User: Which surface of the target does this antibody Fv cover? The target is the cyclin-dependent kinases regulatory subunit from Eumetazoa.

Target: MPTTTMQRLIAYSDKYEDDHFEYRHVVLPTELVKQVPRLHLMTETEWRNLGVQQSPGWVHYMIHNPEPHILLFRRTKP

Starting Fv: VH: QVQLVQSGAEVKKPGASVKVSCKAFGYTLTFSLAHWVRQAPGQGLEWVGWIMHVDGVTNYAQKFQGRVTMTRDTSISTAYMELSRLRSDDTAVYYCARAGVMRKGDVIWGQGTMVTVSS VL: DIQMTQSPSSVSASVGDRVTIACRASESIGNKLNWYQQRPGKAPQLLIYAASNLVSGVPSRFSGSGSGTDFTLTINSLQPEDFATYYCQQYKKGKYTFGGGTKLEIK

Here is the predicted structure of the unmutated complex.
Amino acid sequence: MPTTTMQRLIAYSDKYEDDHFEYRHVVLPTELVKQVPRLHLMTETEWRNLGVQQSPGWVHYMIHNPEPHILLFRRTKP
Amino acid sequence: QVQLVQSGAEVKKPGASVKVSCKAFGYTLTFSLAHWVRQAPGQGLEWVGWIMHVDGVTNYAQKFQGRVTMTRDTSISTAYMELSRLRSDDTAVYYCARAGVMRKGDVIWGQGTMVTVSS
Amino acid sequence: DIQMTQSPSSVSASVGDRVTIACRASESIGNKLNWYQQRPGKAPQLLIYAASNLVSGVPSRFSGSGSGTDFTLTINSLQPEDFATYYCQQYKKGKYTFGGGTKLEIK
Repeated sequence: MPTTTMQRLIAYSDKYEDDHFEYRHVVLPTELVKQVPRLHLMTETEWRNLGVQQSPGWVHYMIHNPEPHILLFRRTKP
Repeated sequence: QVQLVQSGAEVKKPGASVKVSCKAFGYTLTFSLAHWVRQAPGQGLEWVGWIMHVDGVTNYAQKFQGRVTMTRDTSISTAYMELSRLRSDDTAVYYCARAGVMRKGDVIWGQGTMVTVSS
Repeated sequence: DIQMTQSPSSVSASVGDRVTIACRASESIGNKLNWYQQRPGKAPQLLIYAASNLVSGVPSRFSGSGSGTDFTLTINSLQPEDFATYYCQQYKKGKYTFGGGTKLEIK
């Protein structure tokens, strides 16, 4: 688990949406980048262990390799 | 230091297609919606749609569904809008605008591209 | 798609006047409304987001209010550079719809 200071450095985007999903992006501080898997999408347990705090239902749906500290999330609209 | 540069003016005949490009310079792009907005001569602004740069997700105004395709090439920081089956009332200046999702109020505009559709 | 009705279509005013521009949505959009200024021959510029929040660098004489379906843009003490066309834009549910615009002209 990252420190409380490190968790406060995690940035959360505004949500945007299409007809089917809500989307959100999360930017990790540089110190956490080494812990980001490059070859698989993270489970909820994995991204919570990085210190990401958001409601259940968000899915890490894509890896953006040029900037791996930026995490791409979506969830089905209620 | 940030700017969007659009492709040059186009003259097309009815029934043709047009593809307008919008290249970003000096811009941290990953998480911006690239909007396309048009303005017919002497008329108001009309939203066409957006594409999210990083993943290519699109959303179009109902009026353009089926005639517009938005794409992007992340390797050259460029968004594209293609409008098919052109008619005279598609004559307008087409703007791209980038809206960041990490900071509210973060919107930048291209210079516009005049598309003229005439017989 | 949500329709936006903007009024008046034009207004004639003098430097120093107070002007109010109205925008109505066809359904509730909460506070998901932007205001833009467009000077002749230029691309639009964002003035206000989320109904009432001034973009950094926009003069404080501009203000926005409203929620739900009824919104206003107010310009206090008009300056010569404020003569332009103003547009509202809703962005609820990921679609964006502009109002018809209000042209602000010098009297």

Advisor: It covers strands bearing Tyr23, His25, Val27, Ile70 and Leu72, along with nearby loops. One of these target loops presents Tyr16 amid the acidic Asp14, Glu17, Asp18 and Asp19. Numbering runs sequentially along each chain, and antibody residues are marked VH or VL. All structures and binding effects here are computed predictions, not measurements.

User: The starting Fv is the baseline. VL Lys93, in CDR-L3, only grazes target Glu17. Could VL Lys93Arg boost binding?

Advisor: Yes, it is predicted to boost binding, and it joins the baseline. The arginine just brushes target Glu17 and Lys77, contacts too faint to explain the gain.

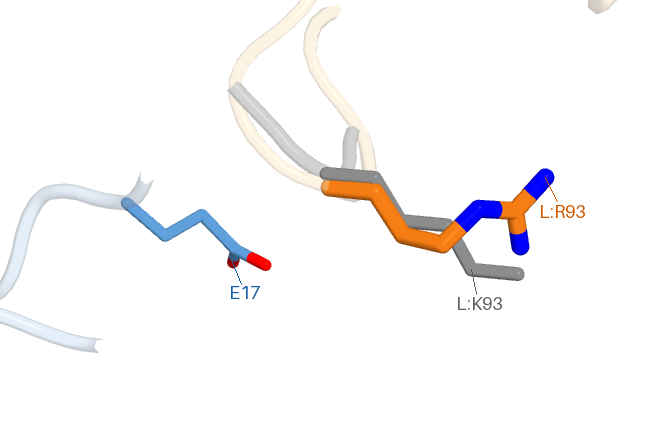
VL Lys93Arg beside target Glu17, with the old side chain gray, the new one orange and the target blue. Throughout, dashed lines are the polar contacts of just the one model drawn; the description keeps to bonds found in a majority of the models.

User: VH Asn59, in CDR-H2, hydrogen-bonds to the backbone of target Glu17 and rests against Asp18. Gain, loss or no change from VH Asn59Asp?

Advisor: A large predicted loss, so the asparagine stays. The variant has no reliable pose to inspect, but a negative charge is probably unwelcome beside the target's acidic loop.

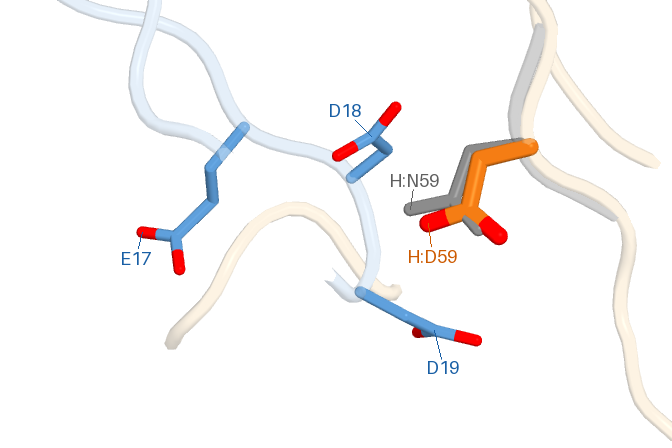
VH Asn59Asp laid onto the earlier design's pose, with target Glu17, Asp18 and Asp19.

User: VH Val101, in CDR-H3, touches target Ser13 and shares a backbone-to-backbone hydrogen bond with Asp14. Is the VH Val101Ile variant a stronger binder?

Advisor: Yes, it is modelled as stronger and becomes the baseline. Isoleucine keeps both interactions and also reaches target Tyr16 and His25. Its extra carbon may improve the fit against those rings in this design, although that need not make the added contacts essential.

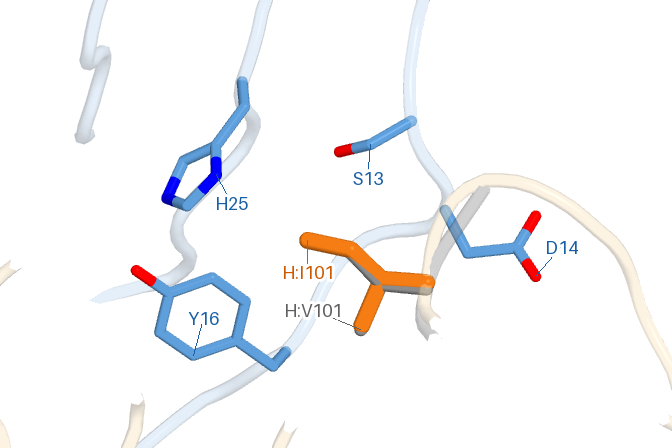
VH Val101Ile with target Ser13, Asp14, Tyr16 and His25.

User: VH Val54, in CDR-H2, sits against target His64. If we make VH Val54Ser, do we lose affinity?

Advisor: Yes, predicted affinity falls sharply, and the baseline keeps valine. No dependable pose emerges. Serine is smaller and polar, so it plausibly gives up nonpolar packing against the histidine ring.

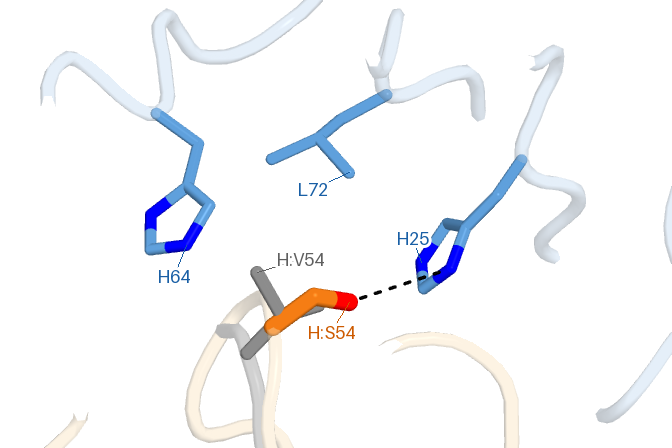
VH Val54Ser with target His25, His64 and Leu72.

User: VL Gly94, in CDR-L3, makes only glancing contact with target Glu17. Could VL Gly94Arg strengthen binding?

Advisor: No, it is expected to reduce binding greatly, so glycine stays. The arginine lies along target Glu17, Asp18 and Asp19 and forms a salt bridge with Asp19, but it also approaches the positive target Lys77. Meanwhile, VH Asn59 loses its hold on target Glu17 and Asp18. Crowding and repulsion may outweigh the new salt bridge.

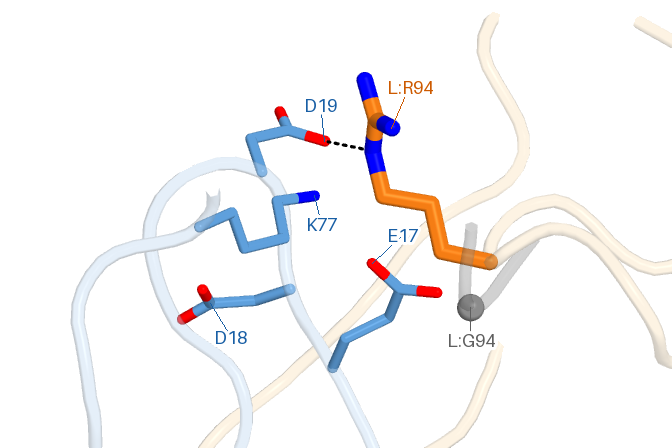
VL Gly94Arg with target Glu17, Asp18, Asp19 and Lys77.

User: VH Leu33, in CDR-H1, leans on target Tyr16. Gain, loss or no change from VH Leu33Met?

Advisor: Essentially no predicted change, and the baseline stands. Methionine meets the same tyrosine, so one nonpolar side chain seems to substitute for the other.

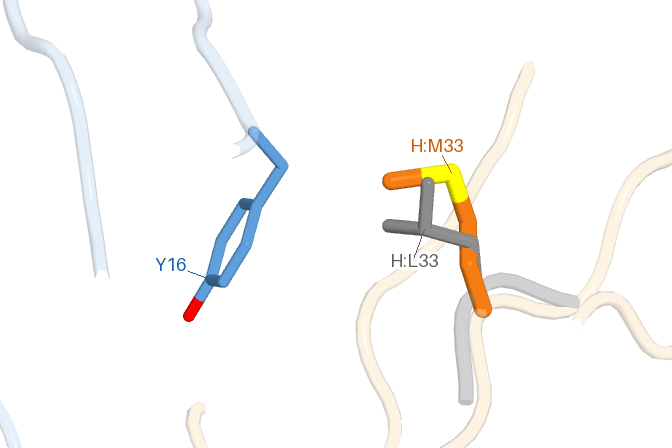
VH Leu33Met with target Tyr16.

User: VH Thr58, in CDR-H2, scarcely reaches target Asp18. Is the VH Thr58Val variant a stronger binder?

Advisor: No, it is predicted to bind about as well, and threonine stays. Valine has a similar shape and equally little contact with target Asp18, suggesting that the threonine hydroxyl contributes little.

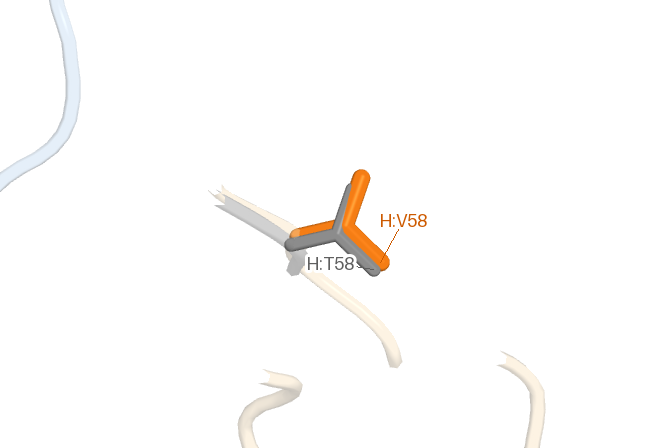
VH Thr58Val, with no target residue close enough to be drawn.

User: VH Met52, in CDR-H2, lies against target Tyr16 and His25. If we make VH Met52Trp, do we lose affinity?

Advisor: Yes, computed affinity drops steeply, so methionine remains. The variant cannot be placed with confidence. A bulky, rigid indole probably fails to fit where the flexible methionine meets the two rings.

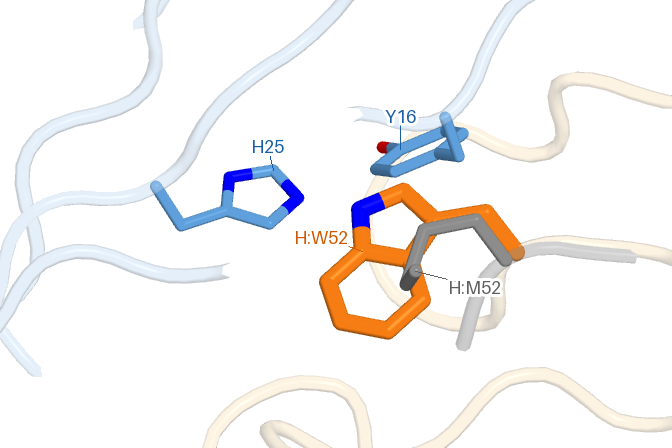
VH Met52Trp with target Tyr16 and His25.

User: VL Arg93 now skims target Glu17, Asp18 and Lys77. Could VL Arg93Gly boost binding?

Advisor: No, predicted binding stays level, and the baseline keeps arginine. Glycine skims the same residues. Since removing the side chain costs so little, the earlier gain over lysine is hard to attribute to a specific arginine interaction.

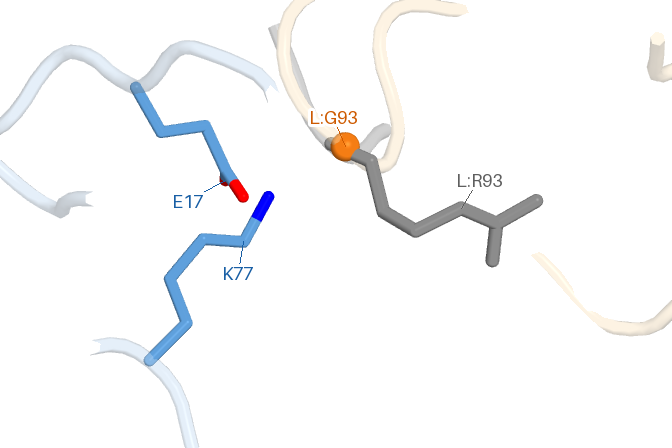
VL Arg93Gly with target Glu17 and Lys77.

User: Back at VH Met52, which contacts target Tyr16 and His25, is it gain, loss or no change from VH Met52Leu?

Advisor: A large predicted loss, so methionine stays again. Leucine still touches both rings, but VH Asp55 loses its hydrogen bond to target Tyr16, and VH Asn59 loses its bond to the target Glu17 backbone. The branched side chain may shift CDR-H2. Together with the tryptophan result, this suggests a need for something slender and flexible.

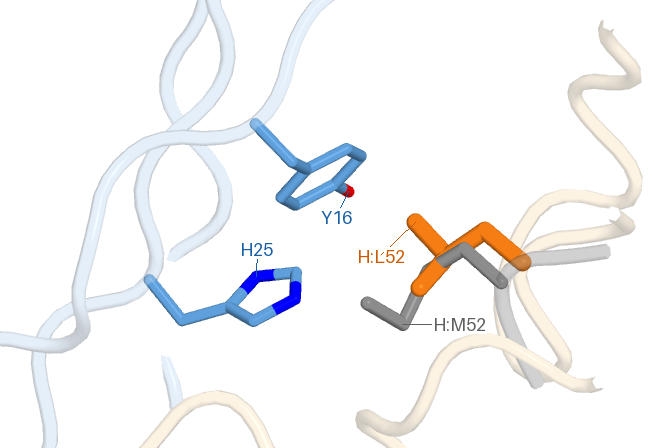
VH Met52Leu with target Tyr16 and His25.

User: VH Thr30, in CDR-H1, hydrogen-bonds to target Glu67 and touches Ile70. Is the VH Thr30Tyr variant a stronger binder?

Advisor: No, modelled binding is about the same, and the baseline holds. Tyrosine rests against both target residues without the hydrogen bond, so packing by its ring may make up for the lost bond.

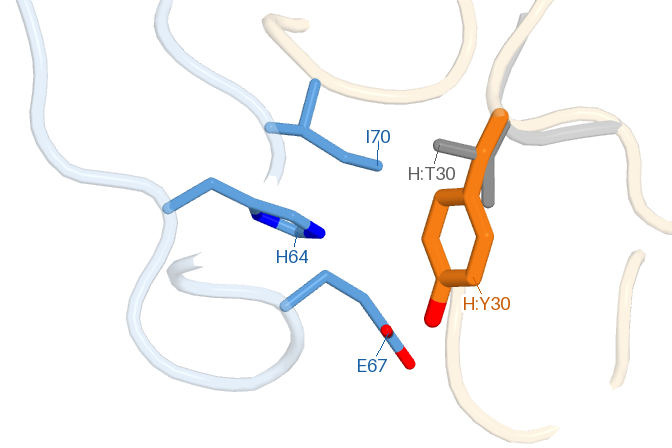
VH Thr30Tyr with target His64, Glu67 and Ile70.

User: VH Leu33 still rests on target Tyr16. If we make VH Leu33Val, do we lose affinity?

Advisor: No, predicted affinity is kept, though leucine remains in the baseline. The shorter valine has no stable contact with the target. Elsewhere, VH Asp55 gains packing with target Tyr16 and VH Met102 with target Tyr12, while VH Asn59 loses it with target Asp18. Either these shifts compensate or the leucine contact matters little.

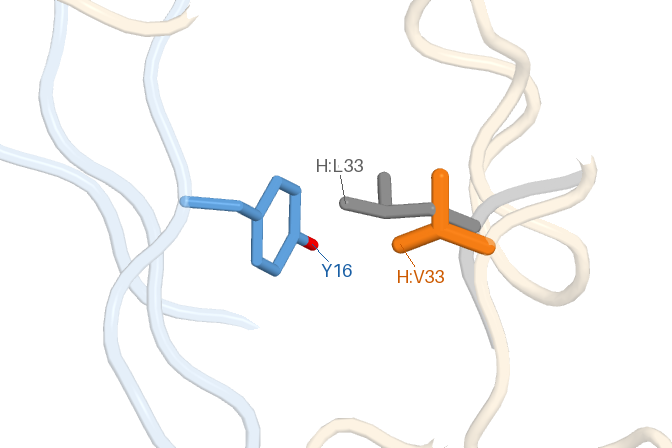
VH Leu33Val with target Tyr16.

User: VL Gly94 still only brushes target Glu17. Could VL Gly94Asp improve binding?

Advisor: No, it is predicted to weaken binding severely, and glycine is retained. There is no trustworthy pose. The acidic target loop could repel aspartate, but arginine also fares badly here, so limited room or a backbone shape that favors glycine would better account for both.

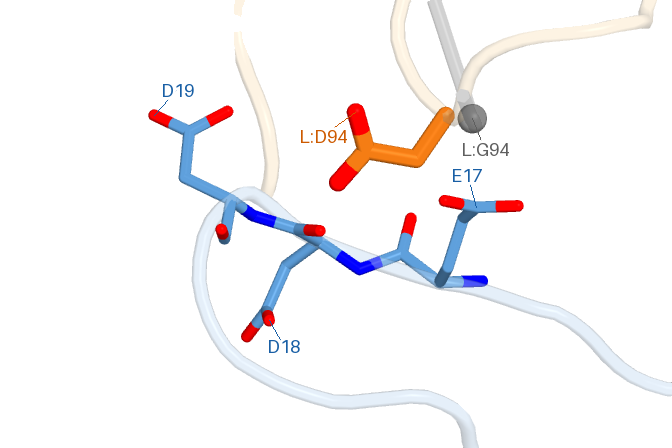
VL Gly94Asp laid onto the earlier design's pose, with target Glu17, Asp18 and Asp19.

User: VH Phe31, in CDR-H1, covers target Val27 and Ile70. Gain, loss or no change from VH Phe31Met?

Advisor: A predicted gain, and the mutation enters the baseline. Methionine keeps both contacts and adds target His25, which VH Met52 stops touching. A flexible nonpolar chain may follow the surface of these strands better than a rigid ring.

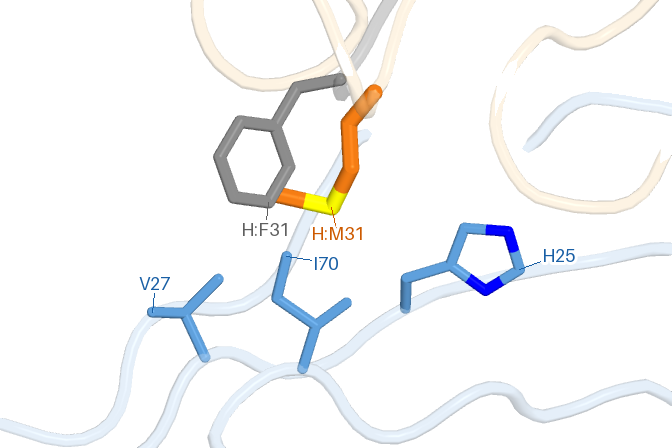
VH Phe31Met with target His25, Val27 and Ile70.

User: In this baseline, VH Ile101 touches target Ser13 and Tyr16 and keeps its backbone bond to Asp14. Is the VH Ile101Thr variant a stronger binder?

Advisor: No, it is expected to bind about as well, so isoleucine stays. Threonine retains only the backbone bond. VH Met52 regains target His25, and VH Asn59 loses its packing with target Asp18. The isoleucine's packing thus seems dispensable in this setting, perhaps because neighbors adjust, and size alone does not explain its earlier advantage over valine.

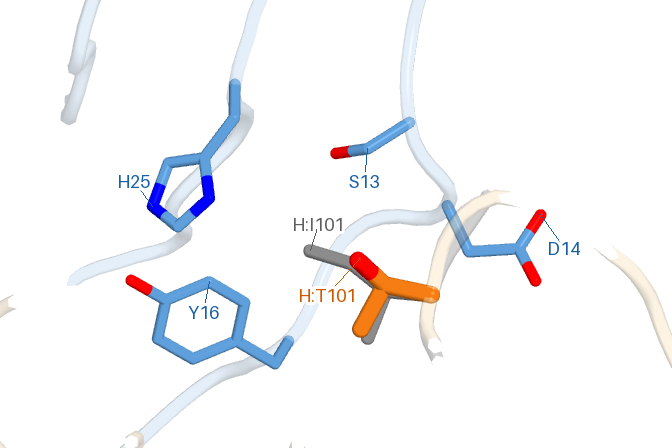
VH Ile101Thr with target Ser13, Asp14, Tyr16 and His25.

User: VH Asn59 bonds to the target Glu17 backbone and lies against Asp18. If we make VH Asn59Arg, do we lose affinity?

Advisor: No, computed affinity holds level, and the baseline is unchanged. Arginine preserves both interactions and adds a salt bridge to target Asp19, although it nears the like-charged target Lys77. VL Lys95 loses its own bridge to that aspartate, VH Asp55 loses contact with target Met62, and VH Met52 picks up target His25. Trading one salt bridge for another probably brings little net benefit.

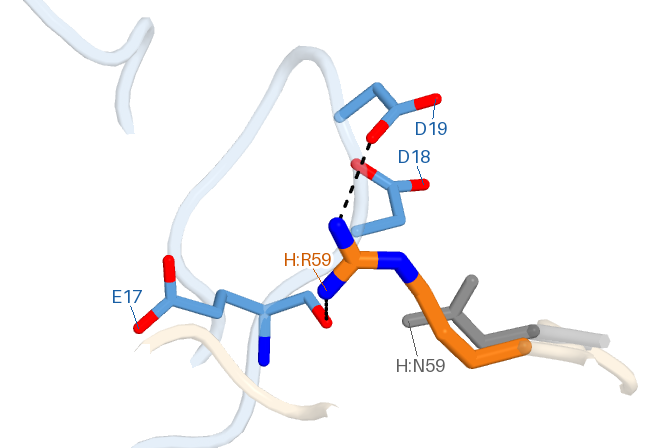
VH Asn59Arg with target Glu17, Asp18 and Asp19.

User: VH Val57, in CDR-H2, contacts target Asp18 and Tyr23. Could VH Val57Pro boost binding?

Advisor: No, binding is predicted to stay level, and valine is kept. Proline holds on to target Tyr23 but not Asp18, while VH Thr74 gains contact with target His64. A compact nonpolar residue against the tyrosine may be sufficient.

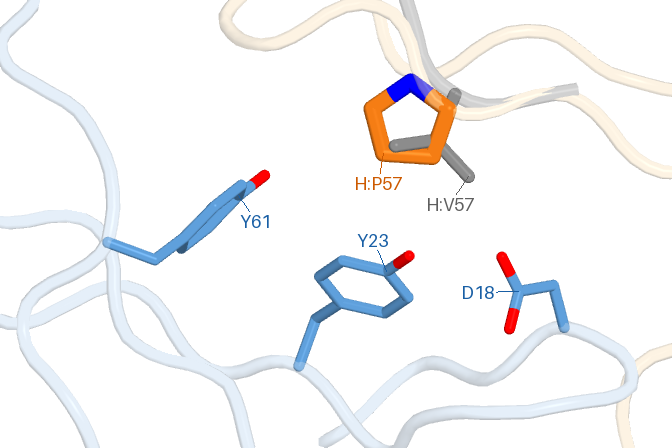
VH Val57Pro with target Asp18, Tyr23 and Tyr61.

User: Which design ranks best overall?

Advisor: The variant with VH Phe31Met + VH Val101Ile + VL Lys93Arg, whose predicted binding is far better than that of the starting Fv and whose interface is modelled with confidence.

Its sequence: VH: QVQLVQSGAEVKKPGASVKVSCKAFGYTLTMSLAHWVRQAPGQGLEWVGWIMHVDGVTNYAQKFQGRVTMTRDTSISTAYMELSRLRSDDTAVYYCARAGIMRKGDVIWGQGTMVTVSS VL: DIQMTQSPSSVSASVGDRVTIACRASESIGNKLNWYQQRPGKAPQLLIYAASNLVSGVPSRFSGSGSGTDFTLTINSLQPEDFATYYCQQYKRGKYTFGGGTKLEIK

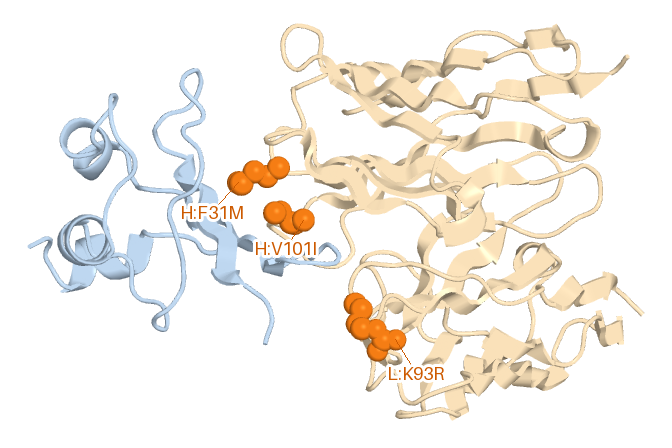
The whole final complex, with the target pale blue, the binder pale orange and the side chains that differ from the start as orange spheres.

User: What does this target want from a binder?

Advisor: The predictions favor an interface carried mostly by VH, with well-fitted nonpolar side chains. That means methionine at VH 31 over target His25, Val27 and Ile70, methionine at VH 52 against target Tyr16, and valine at VH 54 against target His64 and Leu72. At VH 101, isoleucine is preferred to valine, though threonine does about as well once VH Met31 is present. All three keep the backbone bond to target Asp14.

Beside the acidic loop, they favor asparagine or arginine at VH 59 and glycine at VL 94. Arginine outranks lysine at VL 93 for no evident reason. The best design also has salt bridges from VH Lys104 to target Asp14 and from VL Lys95 to target Asp19, hydrogen bonds from VH Asp55 to target Tyr16 and Tyr61, and packing by VH Trp50 and VH Met102, although no trial mutates these residues. VH 30, 33, 57 and 58 tolerate the substitutions tried.

The predictions argue against aspartate at VH 59, arginine or aspartate at VL 94, bulk or branching at VH 52, and a small polar residue at VH 54. They also suggest judging each new contact, even a salt bridge, by what it costs its neighbors.